The target is the tRNA threonylcarbamoyladenosine biosynthesis protein TsaE from Burkholderiaceae.

Target sequence: MPLLQERTLNLPDEAATARLGAALAEAVRKLPPQTVHLQLSGDLGAGKTTLSRAILRALGHAGKVRSPTYTLCEPYSVTRADGSPLTAYHFDLYRFADPEEWADAGFRDCFAEPAVNLVEWPEKAGRLLGEPDLHLLLQSDNSDADDAAERRIVTLRAYTQTGLTLLCAC

Starting minibinder sequence: MSPEERERELKLFEKKLRMQHNLFKRRARKYAEARGEHPEEIREFLREVMEALKDMFEEFREKFLQ

Folding the sequences together gives this model.
Amino acid sequence: MPLLQERTLNLPDEAATARLGAALAEAVRKLPPQTVHLQLSGDLGAGKTTLSRAILRALGHAGKVRSPTYTLCEPYSVTRADGSPLTAYHFDLYRFADPEEWADAGFRDCFAEPAVNLVEWPEKAGRLLGEPDLHLLLQSDNSDADDAAERRIVTLRAYTQTGLTLLCAC
Amino acid sequence: MSPEERERELKLFEKKLRMQHNLFKRRARKYAEARGEHPEEIREFLREVMEALKDMFEEFREKFLQ
Repeated sequence: MPLLQERTLNLPDEAATARLGAALAEAVRKLPPQTVHLQLSGDLGAGKTTLSRAILRALGHAGKVRSPTYTLCEPYSVTRADGSPLTAYHFDLYRFADPEEWADAGFRDCFAEPAVNLVEWPEKAGRLLGEPDLHLLLQSDNSDADDAAERRIVTLRAYTQTGLTLLCAC
Repeated sequence: MSPEERERELKLFEKKLRMQHNLFKRRARKYAEARGEHPEEIREFLREVMEALKDMFEEFREKFLQ
């Protein structure tokens, strides 16, 4: 499956992470009804949940956002730019281990809807997820620890035209 | 909230309940088959599910019972 484009961005602080989340959310909100599949990879503490929260808040969710590590999936009711309804599913697959749970819990259906699927730890599900539109790899880059701000590097990879649209909006 | 918006919110609430119910059923069966092995993981799962349900019902109350 061909990679269409890749970009690397530096995120010097959490405000930069929030701006990236807002840019992605704005682009998603402007899409016509279709499936959207975003994957977030990176080690523990690399900023996946911070970025996920920023995306969900910018999509219009005002309440608490917690990564659904044990419940695996949290649905959100948000809106597109034209005010029409949009469902966002936030997956955290860190503790996912049993492929039979994928079908039994009904997660497969979430990816067949015109919804946004935002997936942390996608590697835990392997081939169950299929190809994302956009994959983001977050890495800590704190090589100067004296008094430097904590930095992140994010690599964005688009695999579909939808993913390319989202990547280009960043 | 319009009648259409209300119906959509109710369907999403029902979908969330169904997903959690089916996940719980699967994990409860596995715990029973493991004969009590890994009880701390099951306890933590139950705690997280209950907290998520509490938050979901609070959100439902705020949307529909104001």

All structures and binding effects described here are computed, and none are measured.

## Mutant 1

What does E51I, in the binder's second helix, do to the starting design?

It ranks about level, so the starting design remains the incumbent. E51 forms a salt bridge with the target's R66, which isoleucine only grazes. That charge pair appears to add little in this setting.

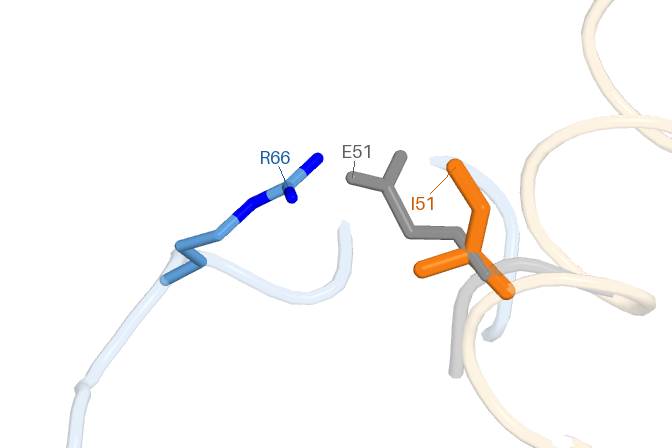
E51I beside target R66, with the old side chain in gray, the new one in orange and the target in blue. Each close-up shows one of several predicted models, with close polar atoms joined by dashes; only those that persist from model to model count as bonds in the text.

## Mutant 2

How does Q20F+L23M, in the first helix, compare?

The score is essentially unchanged, and the incumbent stays. Q20 lies against the target's T71 and hydrogen-bonds to its backbone, whereas phenylalanine hardly reaches it. M23 keeps leucine's contacts with target T71 and E101 but loses L72. The contacts do not explain why these losses are tolerated.

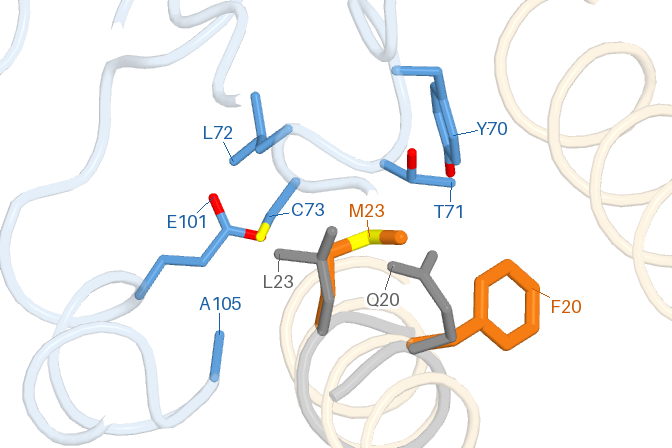
Q20F+L23M with target Y70, T71, L72, C73, E101 and A105.

## Mutant 3

What happens when R27M removes a positive charge from the first helix?

The swap is computed to be strongly unfavorable. R27 rests against the target's E101, forms a salt bridge with it and hydrogen-bonds to the backbone of target Y70. Methionine has neither the charge nor the hydrogen-bond donors and finds no lasting partner, which probably explains the drop.

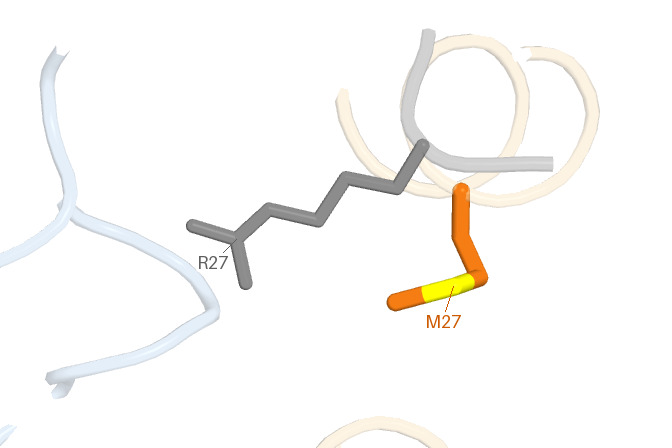
R27M, with the old binder overlaid on the new pose.

## Mutant 4

Where does L23F+A52S, with one swap in each helix, rank?

It ranks far lower. F23 retains leucine's partners and adds the target's A105, while S52 trades a faint contact with target T71 for a hydrogen bond to E74. However, binder R27 loses its backbone hydrogen bond, and binder L12 leaves target P75. The bulky ring may displace the helix, but neither swap is tested alone.

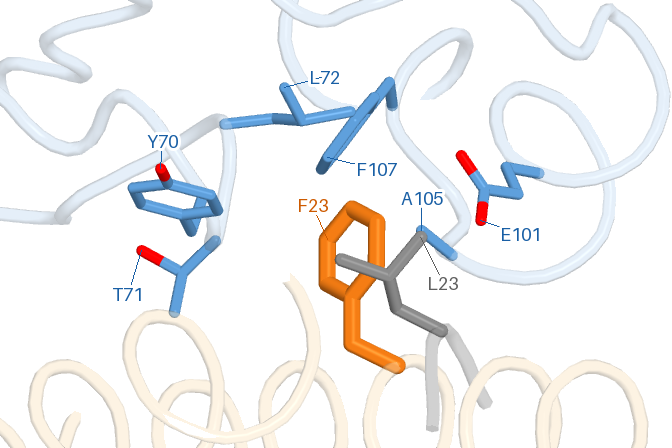
L23F among target Y70, T71, L72, E101, A105 and F107.

## Mutant 5

What comes of shortening two side chains with R26H+E48D?

This mutant is superior by the score and becomes the incumbent. R26 forms salt bridges with the target's acidic D98, E100 and D104. Histidine instead hydrogen-bonds to D98 and D104 while nestling against D98, E100 and E101, so this patch seems not to require arginine.

In the second helix, D48 stays against target Y70 but switches its salt bridge from target R66 to R95, which binder E44 now also engages. Either swap, or both, could supply the gain.

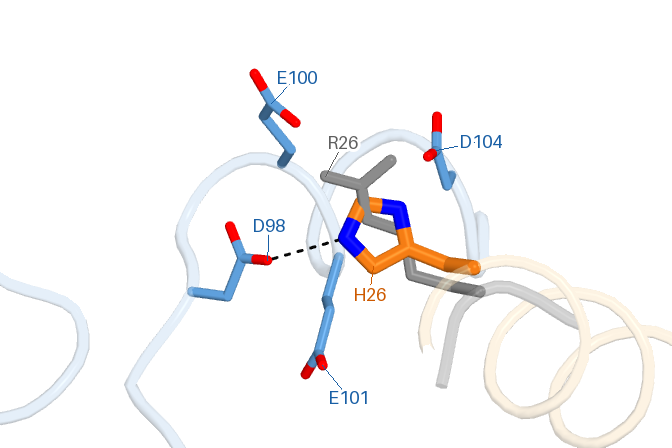
R26H with target D98, E100, E101 and D104.

## Mutant 6

How does the new incumbent respond to K30R+D48E?

The mutant ranks lower. R30 turns lysine's glancing contact with target D98 into a salt bridge. Glutamate at 48 still meets target Y70, but both it and binder E44 lose their pairing with target R95. This suggests that the shorter aspartate suits R95 better, although K30R could share the blame.

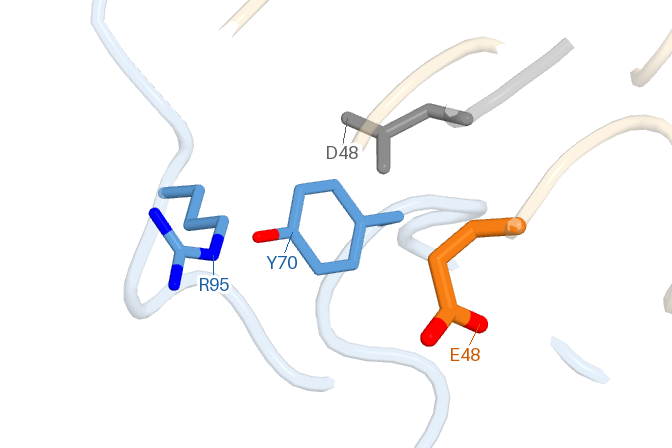
D48E beside target Y70 and R95.

## Mutant 7

What is the effect of V49A in the second helix?

It is computed to be favorable and is carried forward with R26H+E48D. V49 has no persistent contact with TsaE, and alanine merely brushes the target's Y70. The gains appear elsewhere: binder F45 meets target Y70, binder L23 reaches target F107, and binder D55 pairs with target R66. A smaller side chain plausibly lets the helices settle more closely against the target.

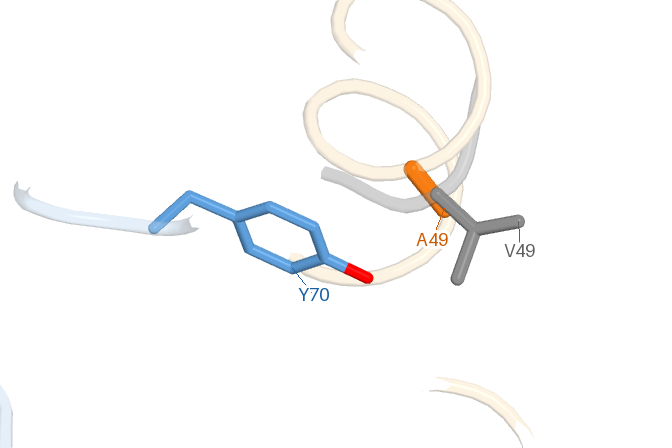
V49A near target Y70.

## Mutant 8

How does E51M fare on this incumbent?

It is inferior by the score. Methionine gives up the salt bridge to target R66 and leans on Y70 instead. Binder E9 and R27 also lose hydrogen bonds, and binder R47 approaches the similarly charged target R95. Since E51I removes the same bridge from the starting design at no evident cost, these wider shifts may matter more than the bridge.

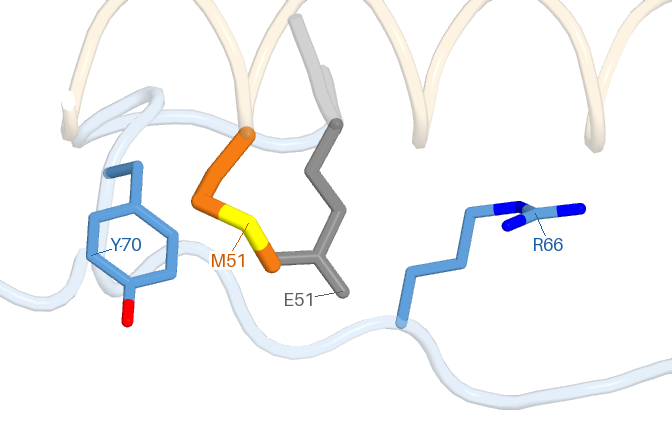
E51M with target R66 and Y70.

## Mutant 9

What follows when L12E adds an acid to the first helix?

The design ranks much lower. L12 fits against the target's P75, S77 and T87. Glutamate touches P75 and Y76 and hydrogen-bonds to the S77 backbone, but binder R8 loses target P85 and binder E9 loses its bond to S77. The new hydrogen bond probably cannot repay the cost of partly burying a charge.

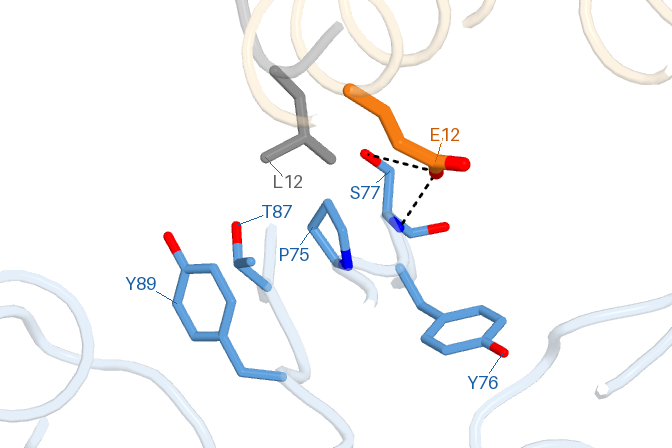
L12E among target P75, Y76, S77, T87 and Y89.

## Mutant 10

How does L23P, within the first helix, turn out?

By the score, it is far inferior. Leucine spans the target's T71, L72, E101, A105 and F107, while proline reaches only Y70 and T71. Nearby, binder N22 and H26 lose hydrogen bonds to target D104 and D98, respectively. Proline lacks the backbone NH that a helix uses, so distortion likely compounds the lost packing.

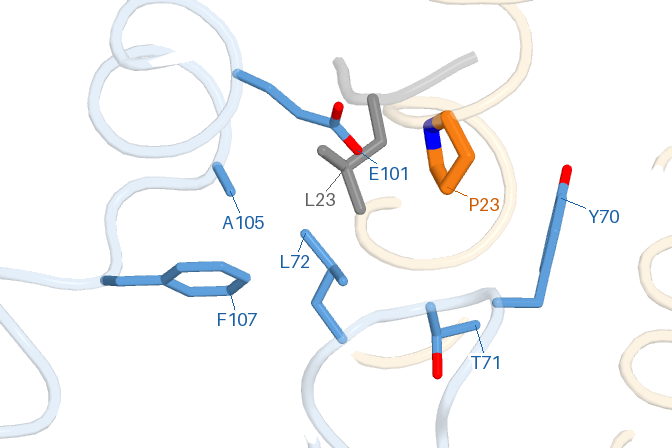
L23P with target Y70, T71, L72, E101, A105 and F107.

## Mutant 11

What do the neighboring swaps H26F+R27M do together?

The pair is computed to be highly unfavorable. F26 covers the target's acidic patch but cannot make histidine's hydrogen bonds to D98 and D104. M27 again lets go of target Y70 and E101, and new salt bridges from binder R29 to target E100 and D104 do not compensate. Given the large drop with R27M alone, phenylalanine's own effect is uncertain.

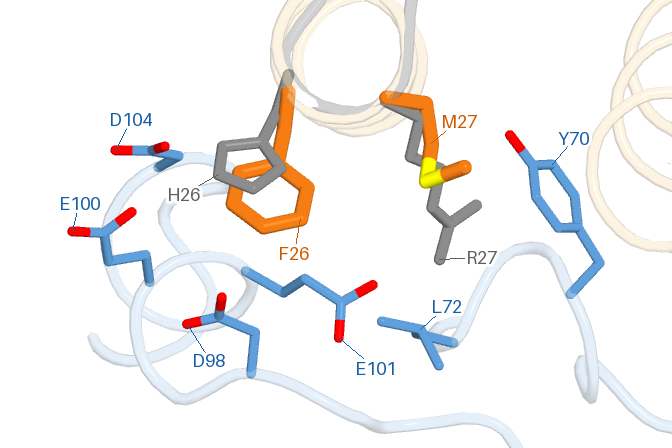
H26F+R27M with target Y70, L72, D98, E100, E101 and D104.

## Mutant 12

Where does K15M, in the first helix, place the design?

It ranks lower than the incumbent. Methionine preserves lysine's contact with target Y89 but forfeits the salt bridge to E113, and binder L23 slips off target F107. Lysine seems to do double duty, offering a hydrocarbon stem to the ring and a charged tip to the acid.

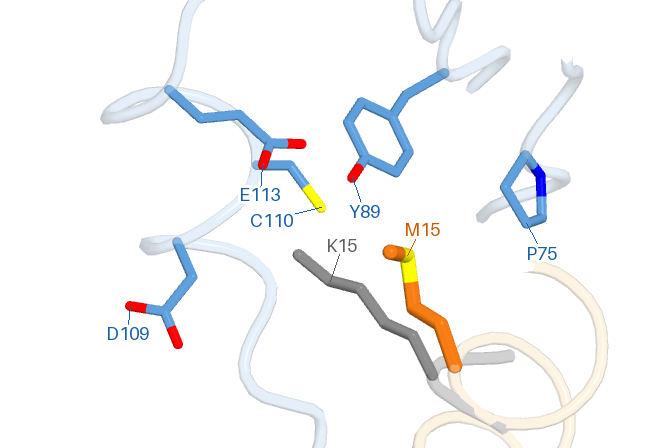
K15M among target P75, Y89, D109, C110 and E113.

## Mutant 13

What is the verdict on K16Y+H26N, both in the first helix?

The combination is computed to be unfavorable. Y16 lies along target E74 and P75, replacing lysine's salt bridge to E74 with a hydrogen bond. N26 retains only target E101 among histidine's partners, and binder D48 loses its bridge to target R95. This mutant alone cannot separate the costs of the two swaps.

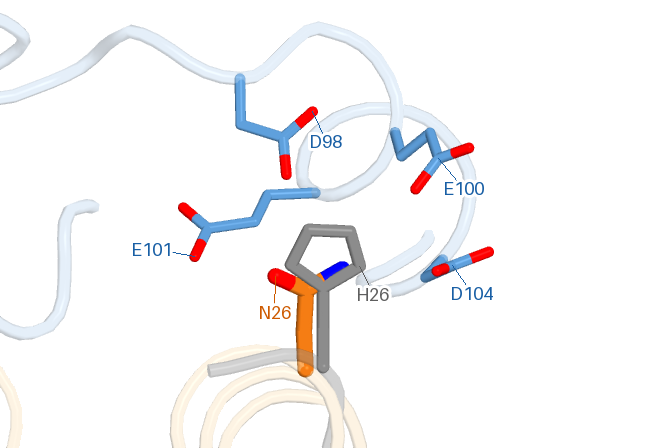
H26N beside target D98, E100, E101 and D104.

## Mutant 14

How does R27H compare with the incumbent?

It is markedly inferior by the score. Histidine only skims the target's R95 and E101, losing arginine's salt bridge to E101 and its hold on Y70. Shorter and mostly uncharged, it fares poorly as methionine does, suggesting that this position needs both reach and positive charge.

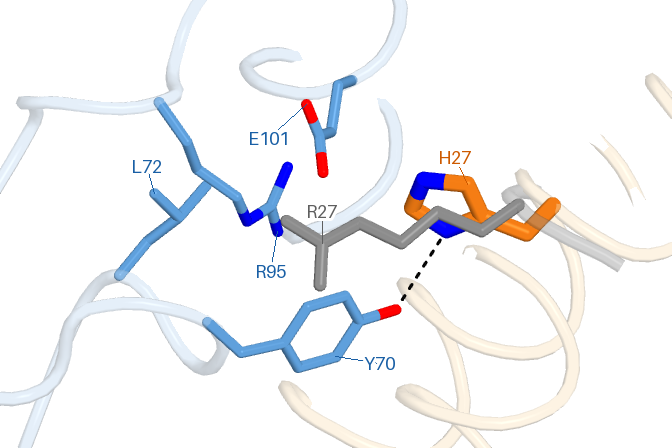
R27H with target Y70, L72, R95 and E101.

## Mutant 15

What does exchanging one ring for another with H26Y do?

The swap is computed to be roughly neutral, and the incumbent keeps histidine. Tyrosine likewise sits against target D98, E100 and E101, holding the hydrogen bond to D98 and exchanging the one to D104 for one to E100. A ring that can donate a hydrogen bond appears to suit these acids.

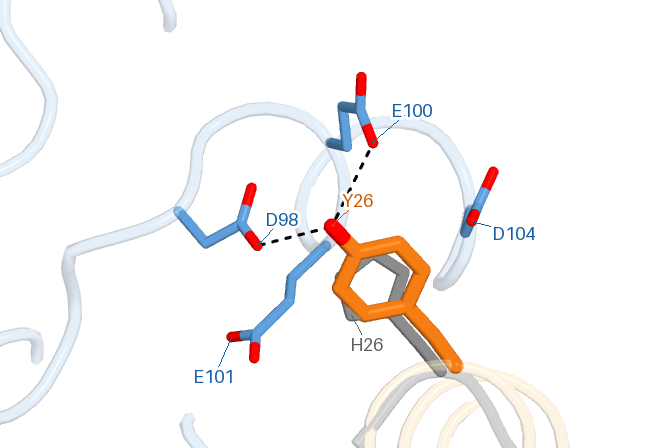
H26Y among target D98, E100, E101 and D104.

## Mutant 16

How does E9I+H26Q, toward opposite ends of the first helix, rank?

It ranks far below the incumbent. Isoleucine drops E9's hydrogen bond to target S77 and makes no stable replacement. Glutamine, like asparagine at 26, keeps only target E101 and loses the bonds to D98 and D104. Loosening both ends of the helix may explain the size of the fall, though each swap's share is unknown.

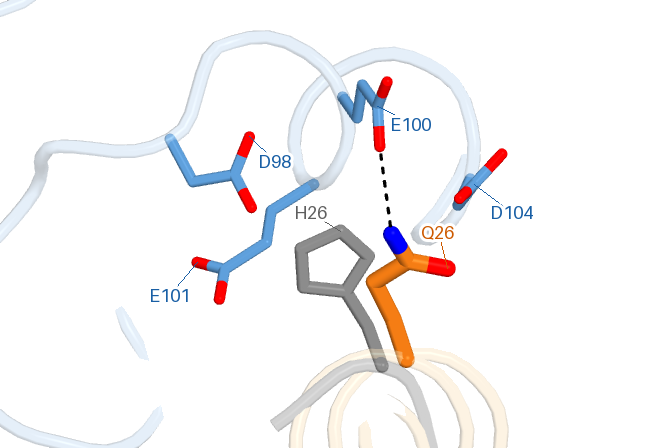
H26Q with target D98, E100, E101 and D104.

## Mutant 17

What does K16Y do on its own?

The single swap is inferior by the score. Tyrosine again keeps target P75 and substitutes packing and a hydrogen bond for the salt bridge to E74, while binder R27 no longer lies against target Y70. E74 apparently prefers a charged partner here. K16Y could therefore account for the decline with K16Y+H26N, leaving asparagine's effect unresolved.

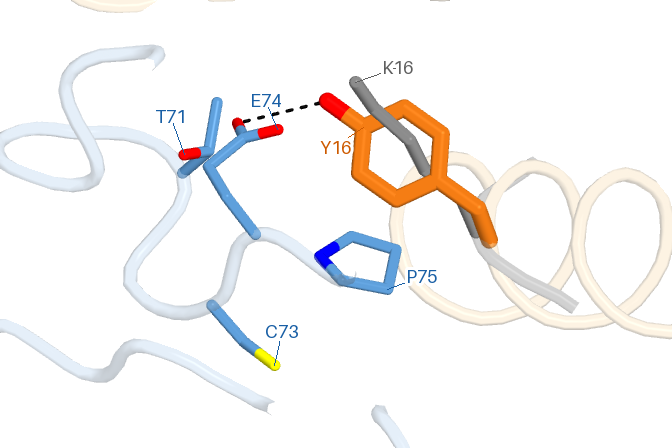
K16Y beside target T71, C73, E74 and P75.

## Mutant 18

What results from R8S+E59R, which alters both helices?

The two designs rank about equally, so the incumbent stands. E59 sits near the target's similarly charged E74. Arginine turns that into a salt bridge and hydrogen-bonds to the backbone of target R66, though it also approaches R66's positive charge. Serine gives up R8's contacts with target P85 and L86 and scarcely reaches S77. Gains and losses may cancel, or both may be small.

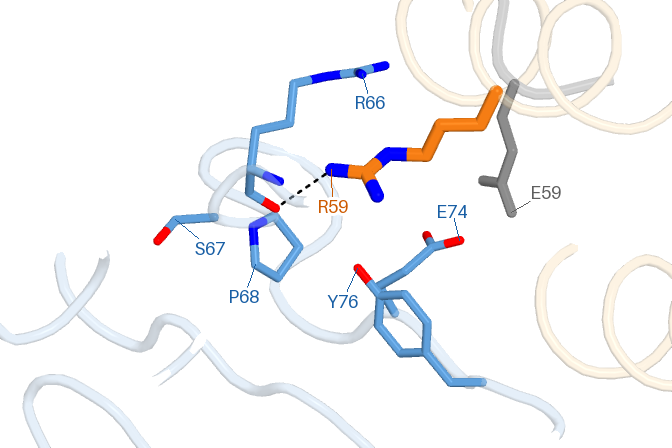
E59R with target R66, S67, P68, E74 and Y76, with the old binder overlaid on the new pose.

## The overall best design

The final incumbent carries R26H+E48D+V49A and ranks far higher than the starting design, with a confidently predicted interface.

Final sequence: MSPEERERELKLFEKKLRMQHNLFKHRARKYAEARGEHPEEIREFLRDAMEALKDMFEEFREKFLQ

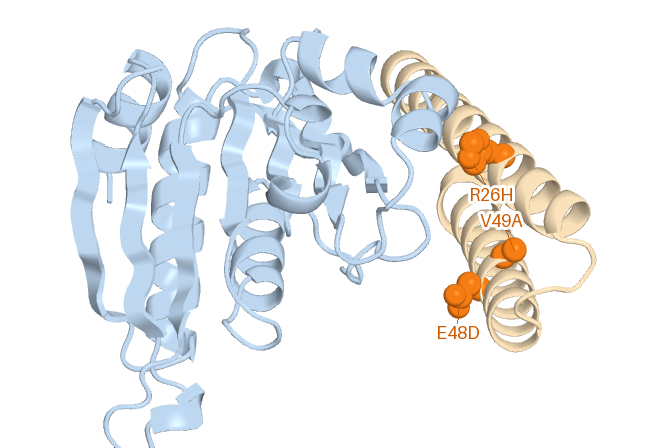
The whole final complex, with the target in pale blue, the binder in pale orange and the side chains changed from the start as orange spheres.

## What TsaE wants from a binder

The predictions favor a first helix that combines nonpolar packing with well-placed positive charges. Binder L12 covers the target surface around P75, while binder M19 and L23 meet target C73 and L72, respectively, and share F107. Binder R27 is the best-supported polar anchor, joining target E101 and the Y70 backbone. Lysines at binder positions 15 and 16 suit target E113 and E74. At position 26, a hydrogen-bonding ring, either histidine or tyrosine, fits the target's acidic patch around D98.

In the second helix, the predictions favor compact residues near target Y70: alanine at 49 and, less certainly, aspartate at 48 to pair with target R95.

For predicted binding, the changes to avoid are an acid at binder position 12, proline and possibly phenylalanine at 23, methionine at 51, and loss of positive charge at 15, 16 or especially 27.